User: The target is a transmembrane protein from Ralstonia, possibly just one domain of it.

Target sequence: MTSRANMSDDVTLKERAETDPVLQRVLETYCDMCHGLARDYWKGFLEISATNDPASAMALASAYAAKFEEVIARKAAEYEAEAGIPGLGERYLAYIEEERERLLQEYQRDPAALRRSLGAPQLVPETAPARQDRQRMSMGELAARTAVRATVWTLVRDAIRAILR

Starting minibinder: MSIEEILEKEIEKLDKILDRIVEYAEENNLSGETRDRVFLIFLIVFAAKIKVQRALKRVRRRRRR

Backbone model:
Amino acid sequence: MTSRANMSDDVTLKERAETDPVLQRVLETYCDMCHGLARDYWKGFLEISATNDPASAMALASAYAAKFEEVIARKAAEYEAEAGIPGLGERYLAYIEEERERLLQEYQRDPAALRRSLGAPQLVPETAPARQDRQRMSMGELAARTAVRATVWTLVRDAIRAILR
Amino acid sequence: MSIEEILEKEIEKLDKILDRIVEYAEENNLSGETRDRVFLIFLIVFAAKIKVQRALKRVRRRRRR
């Protein structure tokens, strides 16, 4: 046990909820919301991967993930402050991360099944005919192409290239 | 080496791996199952990077108080 474990509000919050039905219900509500956010996150990845060539999909996915991380970090702080419940922000992030990891395992096992489950497009052969679907999904694509690709992707690409070589 | 420096170095390693995966995808005309496998590898490494970045932010916040 480290000194940091003694300061973990998330662990204390989960323990308190075991014997506090009102708090338990509050946490379950956040859990359900966070599971929805994680599923939306994965659906966005799957849409990006289906509507772009592989290298572009990875660039857009990186930018999309970075933006999602900024948003959920900000929301975690806001929710904790608004509710006045120490550890809620960490619990919020943990609920999202846990579900994102579970969905990653589902993707690993059967990507087509996850795409069906989330209502995401199936993969198509690498050809040009899918470009109109990309226009309909333009919000994430636009953000990735105009703002994030220039700044965040450059850092990510430099790092990937160094490790693989 | 400080914990902050260790985490920063780990991010650099993960970024390098991600870049190699992208380069592999650029050099190969990926399709079908191989495309899904390469994208999966990318997502696993990227998820690891995100976890390390979060740990780094916690360390920096604690150093600022």

Expert: Every structure and effect described here comes from computational prediction rather than measurement.

User: Should Asp15→Phe in the binder be considered a gain-of-binding variant?

Expert: No, predicted binding is neutral. The pose shifts, but neither side chain at this first-helix position keeps hold of the target. The starting design remains the baseline.

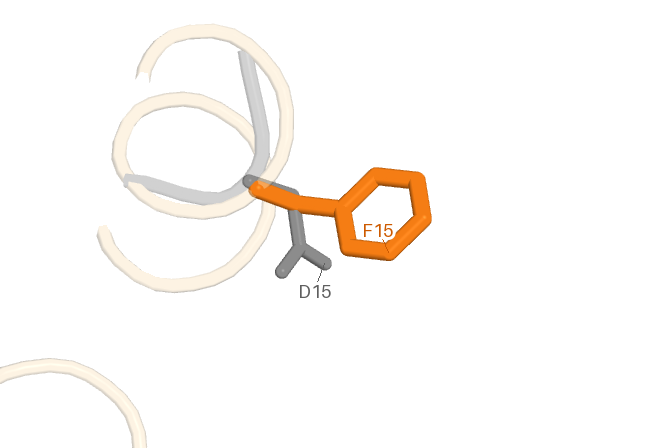
Asp15→Phe, with the old binder laid onto the new pose, the old side chain gray and the new orange; target residues, blue in other close-ups, are too distant to draw. The close-ups each come from a single predicted structure, whose polar contacts are dashed; some don't hold up in repeat predictions, and the text doesn't count them.

User: Is Asp19→Val an upgrade or a downgrade?

Expert: A predicted downgrade. Asp19, also in the first helix, has no stable target contact, yet the valine design cannot be placed confidently. The contacts do not explain why.

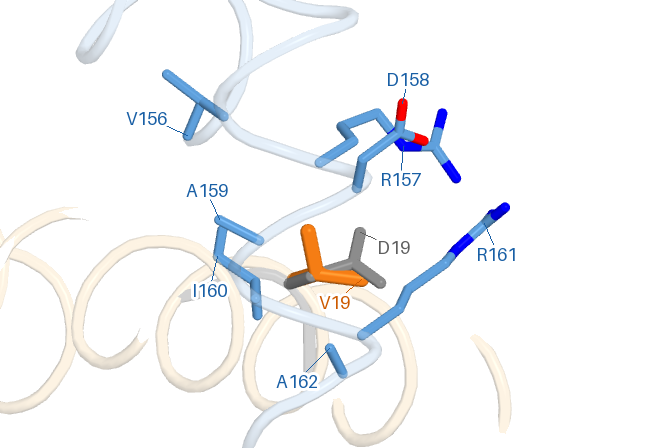
Asp19→Val laid onto the earlier pose, with target residues Val156 to Ala162.

User: I need a binder at least as good as the baseline. Does Phe39→Leu clear that bar?

Expert: No, it is predicted to fall short. From the second helix, Phe39 rests against the target's Ser49, Ala57, Met58, Ala61 and Tyr107. Leucine yields no reliable pose, perhaps because it is too small to span that pocket.

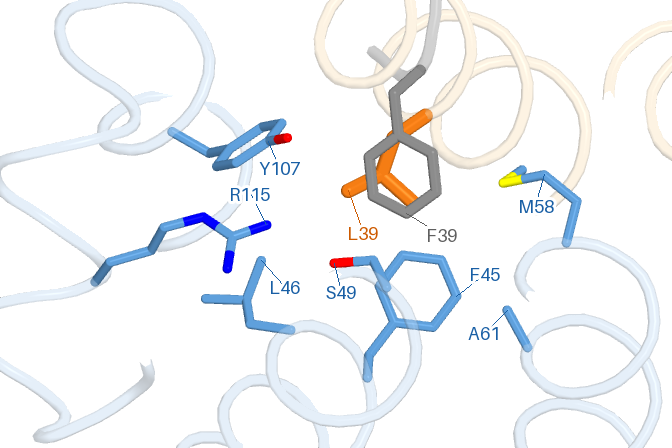
Phe39→Leu, with target residues including Ser49, Met58, Ala61 and Tyr107.

User: Does Asp36→Glu gain binding?

Expert: Yes, the predicted gain is large. Glutamate keeps the aspartate's salt bridge to target Arg115, hydrogen bond to Tyr107 and contacts with Pro111 and Leu123, and now also packs against Tyr107. The pose shifts, and binder Ala25 meets target Pro54 and Ala55. The extra methylene may let the helices settle better without sacrificing the charge pair. This becomes the baseline.

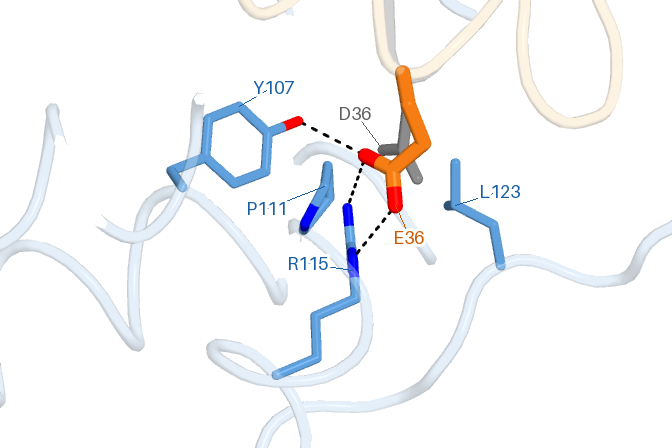
Asp36→Glu, with the old binder laid onto the new pose, beside target Tyr107, Pro111, Arg115 and Leu123.

User: For binding, is Asn29→Gly a step up or down?

Expert: A step down, as modelled. Asn29, in the loop between the binder's helices, only grazes target Ala130, and glycine has no lasting contact. So little is lost that added loop flexibility may be the cause.

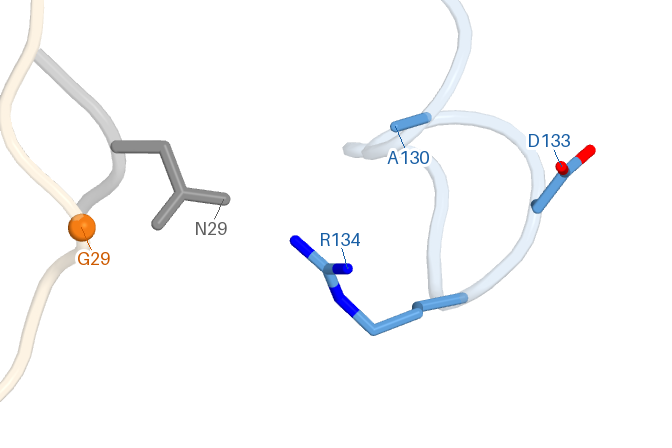
Asn29→Gly, with target Ala130, Asp133 and Arg134.

User: Does Phe42→Ile at least match the baseline?

Expert: No, it is predicted to fall far short. Phe42, in the second helix, lies against target Met58, and with isoleucine the pose becomes uncertain. A branched side chain may be a poor substitute for a flat ring against methionine.

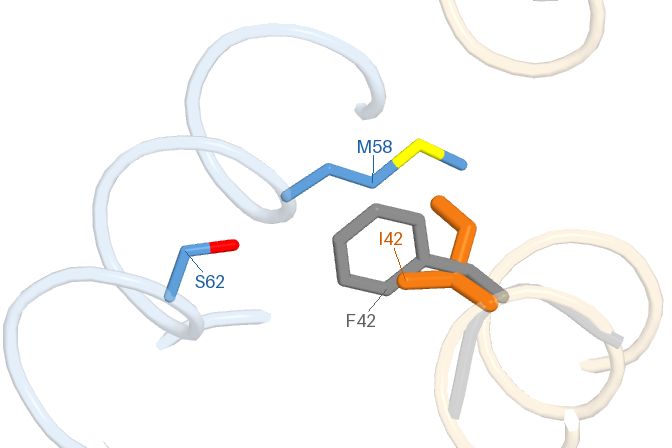
Phe42→Ile laid onto the earlier pose, with target Met58 and Ser62.

User: Should Arg35→Val count as a gain of binding?

Expert: No, it brings a large predicted loss. Arg35 hydrogen-bonds to the target backbone at Ser49 and Asn52 and leans on Pro54 and Leu123. Valine has neither the reach nor the side-chain donors, which probably explains why no dependable pose emerges.

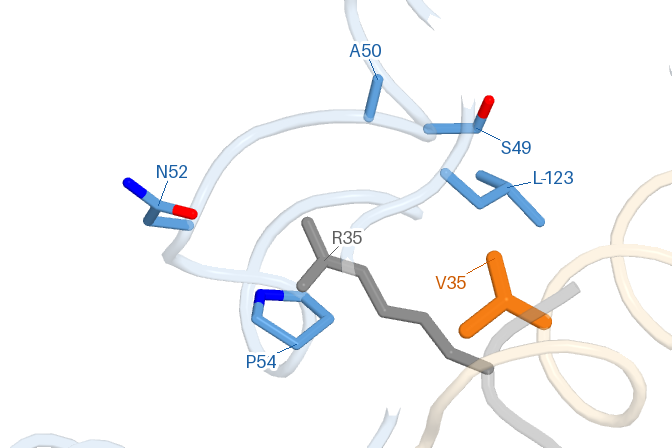
Arg35→Val, with target Ser49, Ala50, Asn52, Pro54 and Leu123.

User: Is Phe39→Tyr an upgrade or a downgrade?

Expert: A predicted upgrade. In the current baseline, Phe39 touches target Ser49, Ala61 and Tyr107. Tyrosine keeps these, adds Phe45 and Ala57, and hydrogen-bonds to the Phe45 backbone. Together with the leucine result, this suggests a pocket that suits a ring and has room for a hydroxyl. Tyr39 joins Glu36 in the baseline.

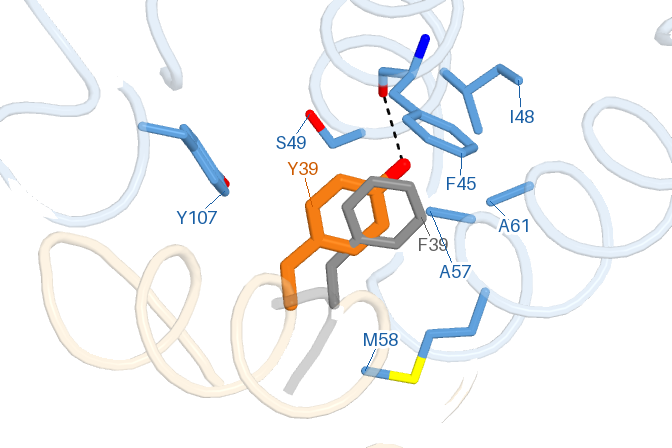
Phe39→Tyr, with target residues including Phe45, Ser49, Ala57, Ala61 and Tyr107.

User: Does Phe42→Met clear the bar set by that baseline?

Expert: No, it misses by a wide margin in the predictions. The ring's contact with target Met58 gives way to an unresolved pose. Methionine is hydrophobic and flexible, so greasiness alone seems insufficient here.

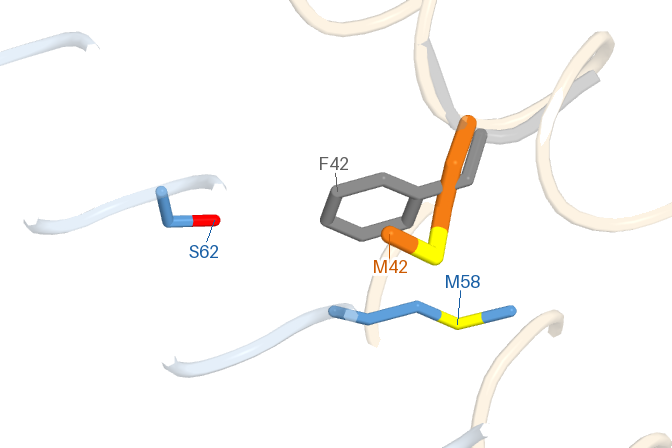
Phe42→Met laid onto the earlier pose, with target Met58 and Ser62.

User: Is Gly32→Ile a gain-of-binding variant?

Expert: No, predicted binding drops sharply. Gly32, at the start of the second helix, just brushes target Leu123. Isoleucine makes fuller contact with it, but the binder adopts a different pose. The added bulk probably prevents the original close approach.

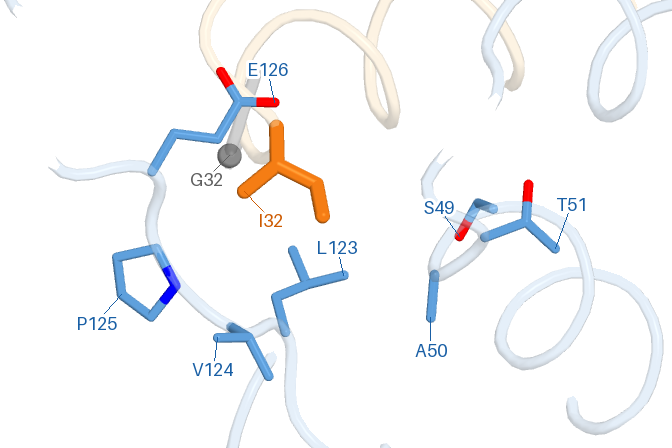
Gly32→Ile, with the old binder laid onto the new pose, near target Ser49 to Thr51 and Leu123 to Glu126.

User: Is Ile50→Ala better or worse for binding?

Expert: Worse, as computed. Both side chains touch target Glu69, but the pose shifts. Binder Glu36 gains contacts with target Ser49, and binder Tyr39 a hydrogen bond to the Met58 backbone. Meanwhile, the first helix loses contacts from Ile21 and Ala25 to target Met58 and from Glu26 to target Ala55. Isoleucine's bulk may help keep both helices seated.

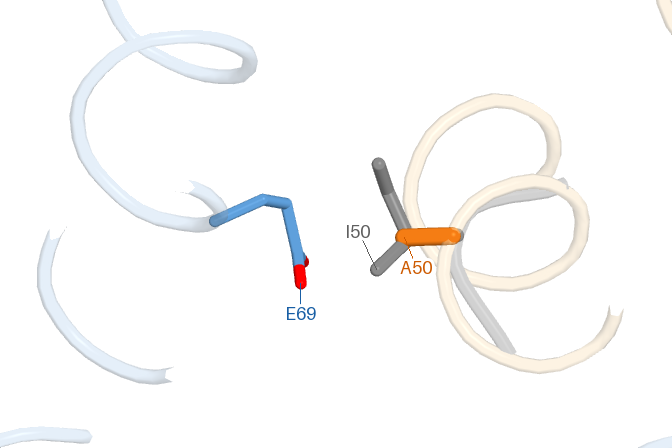
Ile50→Ala, with the old binder laid onto the new pose, beside target Glu69.

User: Is Glu36→Gln at least as good as the baseline?

Expert: No, it is predicted to be far weaker. Glu36 pairs with target Arg115 and hydrogen-bonds to Tyr107, whereas the glutamine design has no trustworthy pose. Glutamine is similar in size but neutral, and both acids form the salt bridge, so the charge appears to matter.

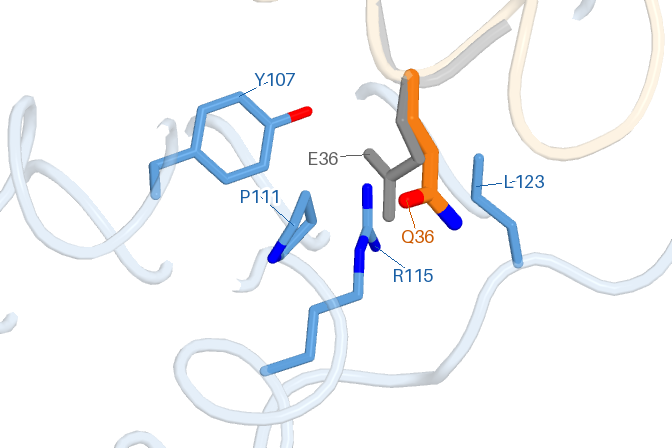
Glu36→Gln laid onto the earlier pose, with target Tyr107, Pro111, Arg115 and Leu123.

User: Should Phe46→Leu be considered a gain of binding?

Expert: Yes, a large predicted gain. Phe46, in the second helix, touches target Ser62 and Ala65, while leucine touches only Ala65, and the pose shifts. Fewer contacts do not explain an improvement, though a smaller side chain may sit more easily against this target helix. Leu46 enters the baseline.

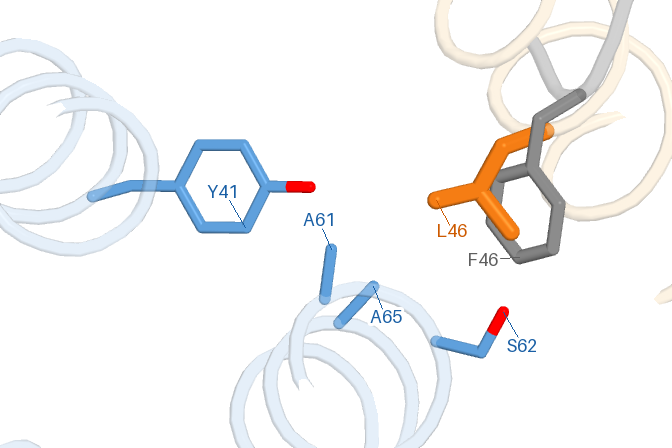
Phe46→Leu, with target Tyr41, Ala61, Ser62 and Ala65.

User: Is Lys51→Arg an upgrade or a downgrade?

Expert: Neither; it is a predicted sideways move. Lys51 forms a salt bridge with target Glu101, and arginine reaches Glu97 too. Either positive charge seems adequate for this acidic patch. Lysine stays.

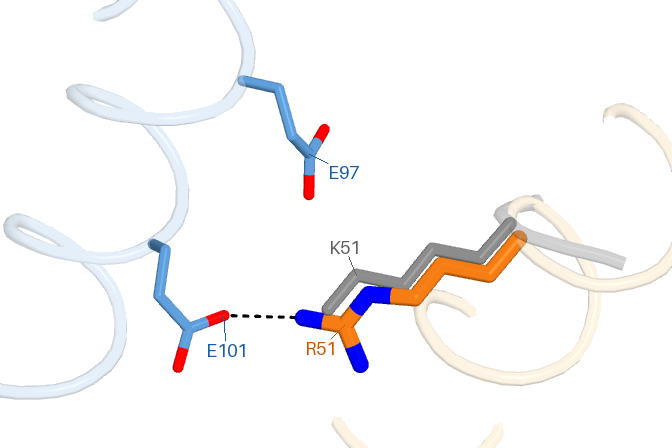
Lys51→Arg, with target Glu97 and Glu101.

User: Does Glu26→Val meet the baseline's standard?

Expert: Yes, it roughly matches it in the predictions. Glu26, in the first helix, rests on target Ala55, which valine scarcely reaches. That contact apparently contributes little, and the baseline is unchanged.

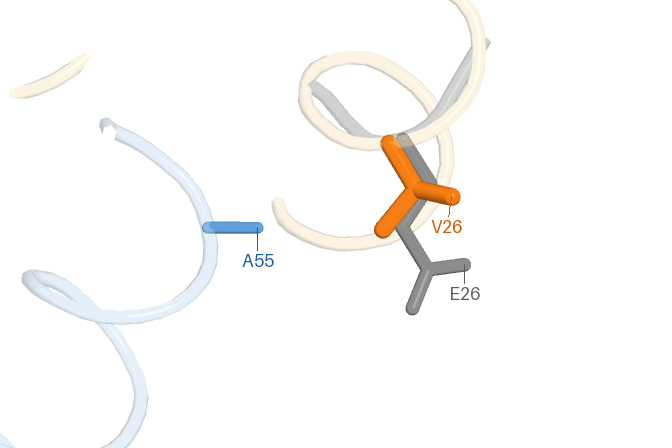
Glu26→Val, with the old binder laid onto the new pose, beside target Ala55.

User: Does Leu40→Tyr gain binding?

Expert: No, the predicted effect is neutral. Leu40, in the second helix, lies against target Tyr107 and Gln108, and tyrosine adds Leu104. The site seems to accommodate a ring without rewarding it, so leucine stays.

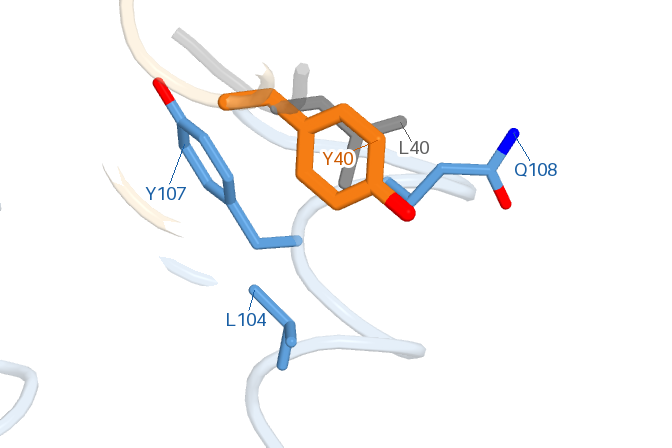
Leu40→Tyr, with target Leu104, Tyr107 and Gln108.

User: Is Phe42→Asp an upgrade or a downgrade?

Expert: A large predicted downgrade, with no convincing pose. Aspartate replaces the ring against target Met58 with a small, charged group. Since isoleucine and methionine also fare badly, losing the ring is the likely common cause.

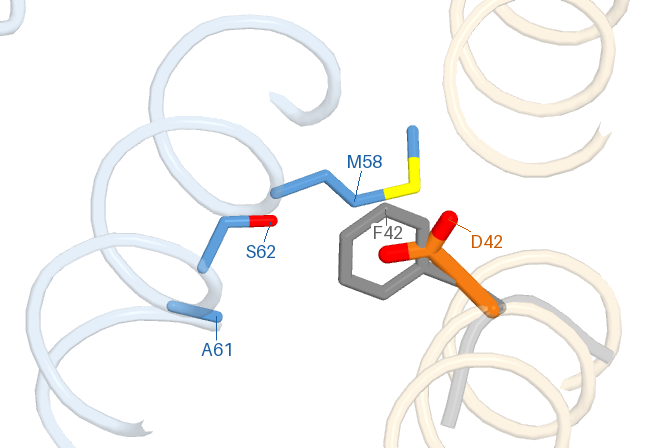
Phe42→Asp laid onto the earlier pose, with target Met58, Ala61 and Ser62.

User: Which design comes out best, and what does this target want from a binder?

Expert: The best carries Asp36→Glu, Phe39→Tyr and Phe46→Leu. It is predicted to bind far better than the starting design, with a confidently modelled interface.

Its sequence: MSIEEILEKEIEKLDKILDRIVEYAEENNLSGETRERVYLIFLIVLAAKIKVQRALKRVRRRRRR

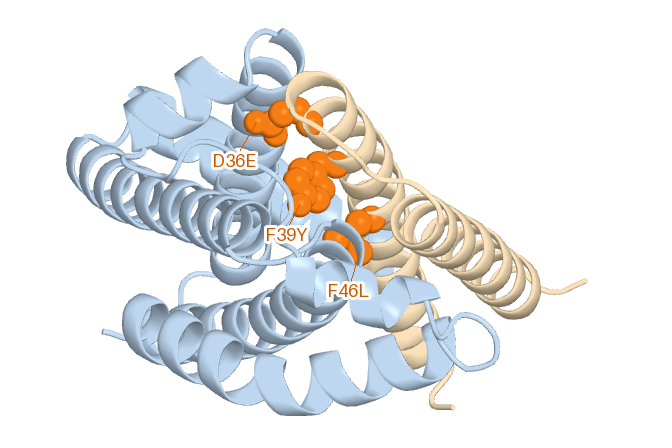
The whole final complex, with the target pale blue, the binder pale orange and the substituted side chains as orange spheres.

The predictions favor an interface carried mainly by the binder's second helix. Position 35 suits arginine, which reaches the target backbone at Ser49 and Asn52. Position 36 needs an acid facing target Arg115 and Tyr107, preferably glutamate. Position 39 does best with tyrosine, whose hydrogen bond goes to the target's Ser49 backbone in the final model. Position 42 wants phenylalanine against target Met58, while position 46 prefers leucine over phenylalanine beside target Ala65.

Around that core, the predictions favor glycine at binder position 32, isoleucine at 50 and a positive charge at 51, with some freedom at 15, 26 and 40. They argue against neutralizing 36, shortening 35 or 50, removing the ring at 39 or 42, adding bulk at 32, or placing valine at 19 or glycine at 29. Extra contacts alone do not ensure better predicted binding.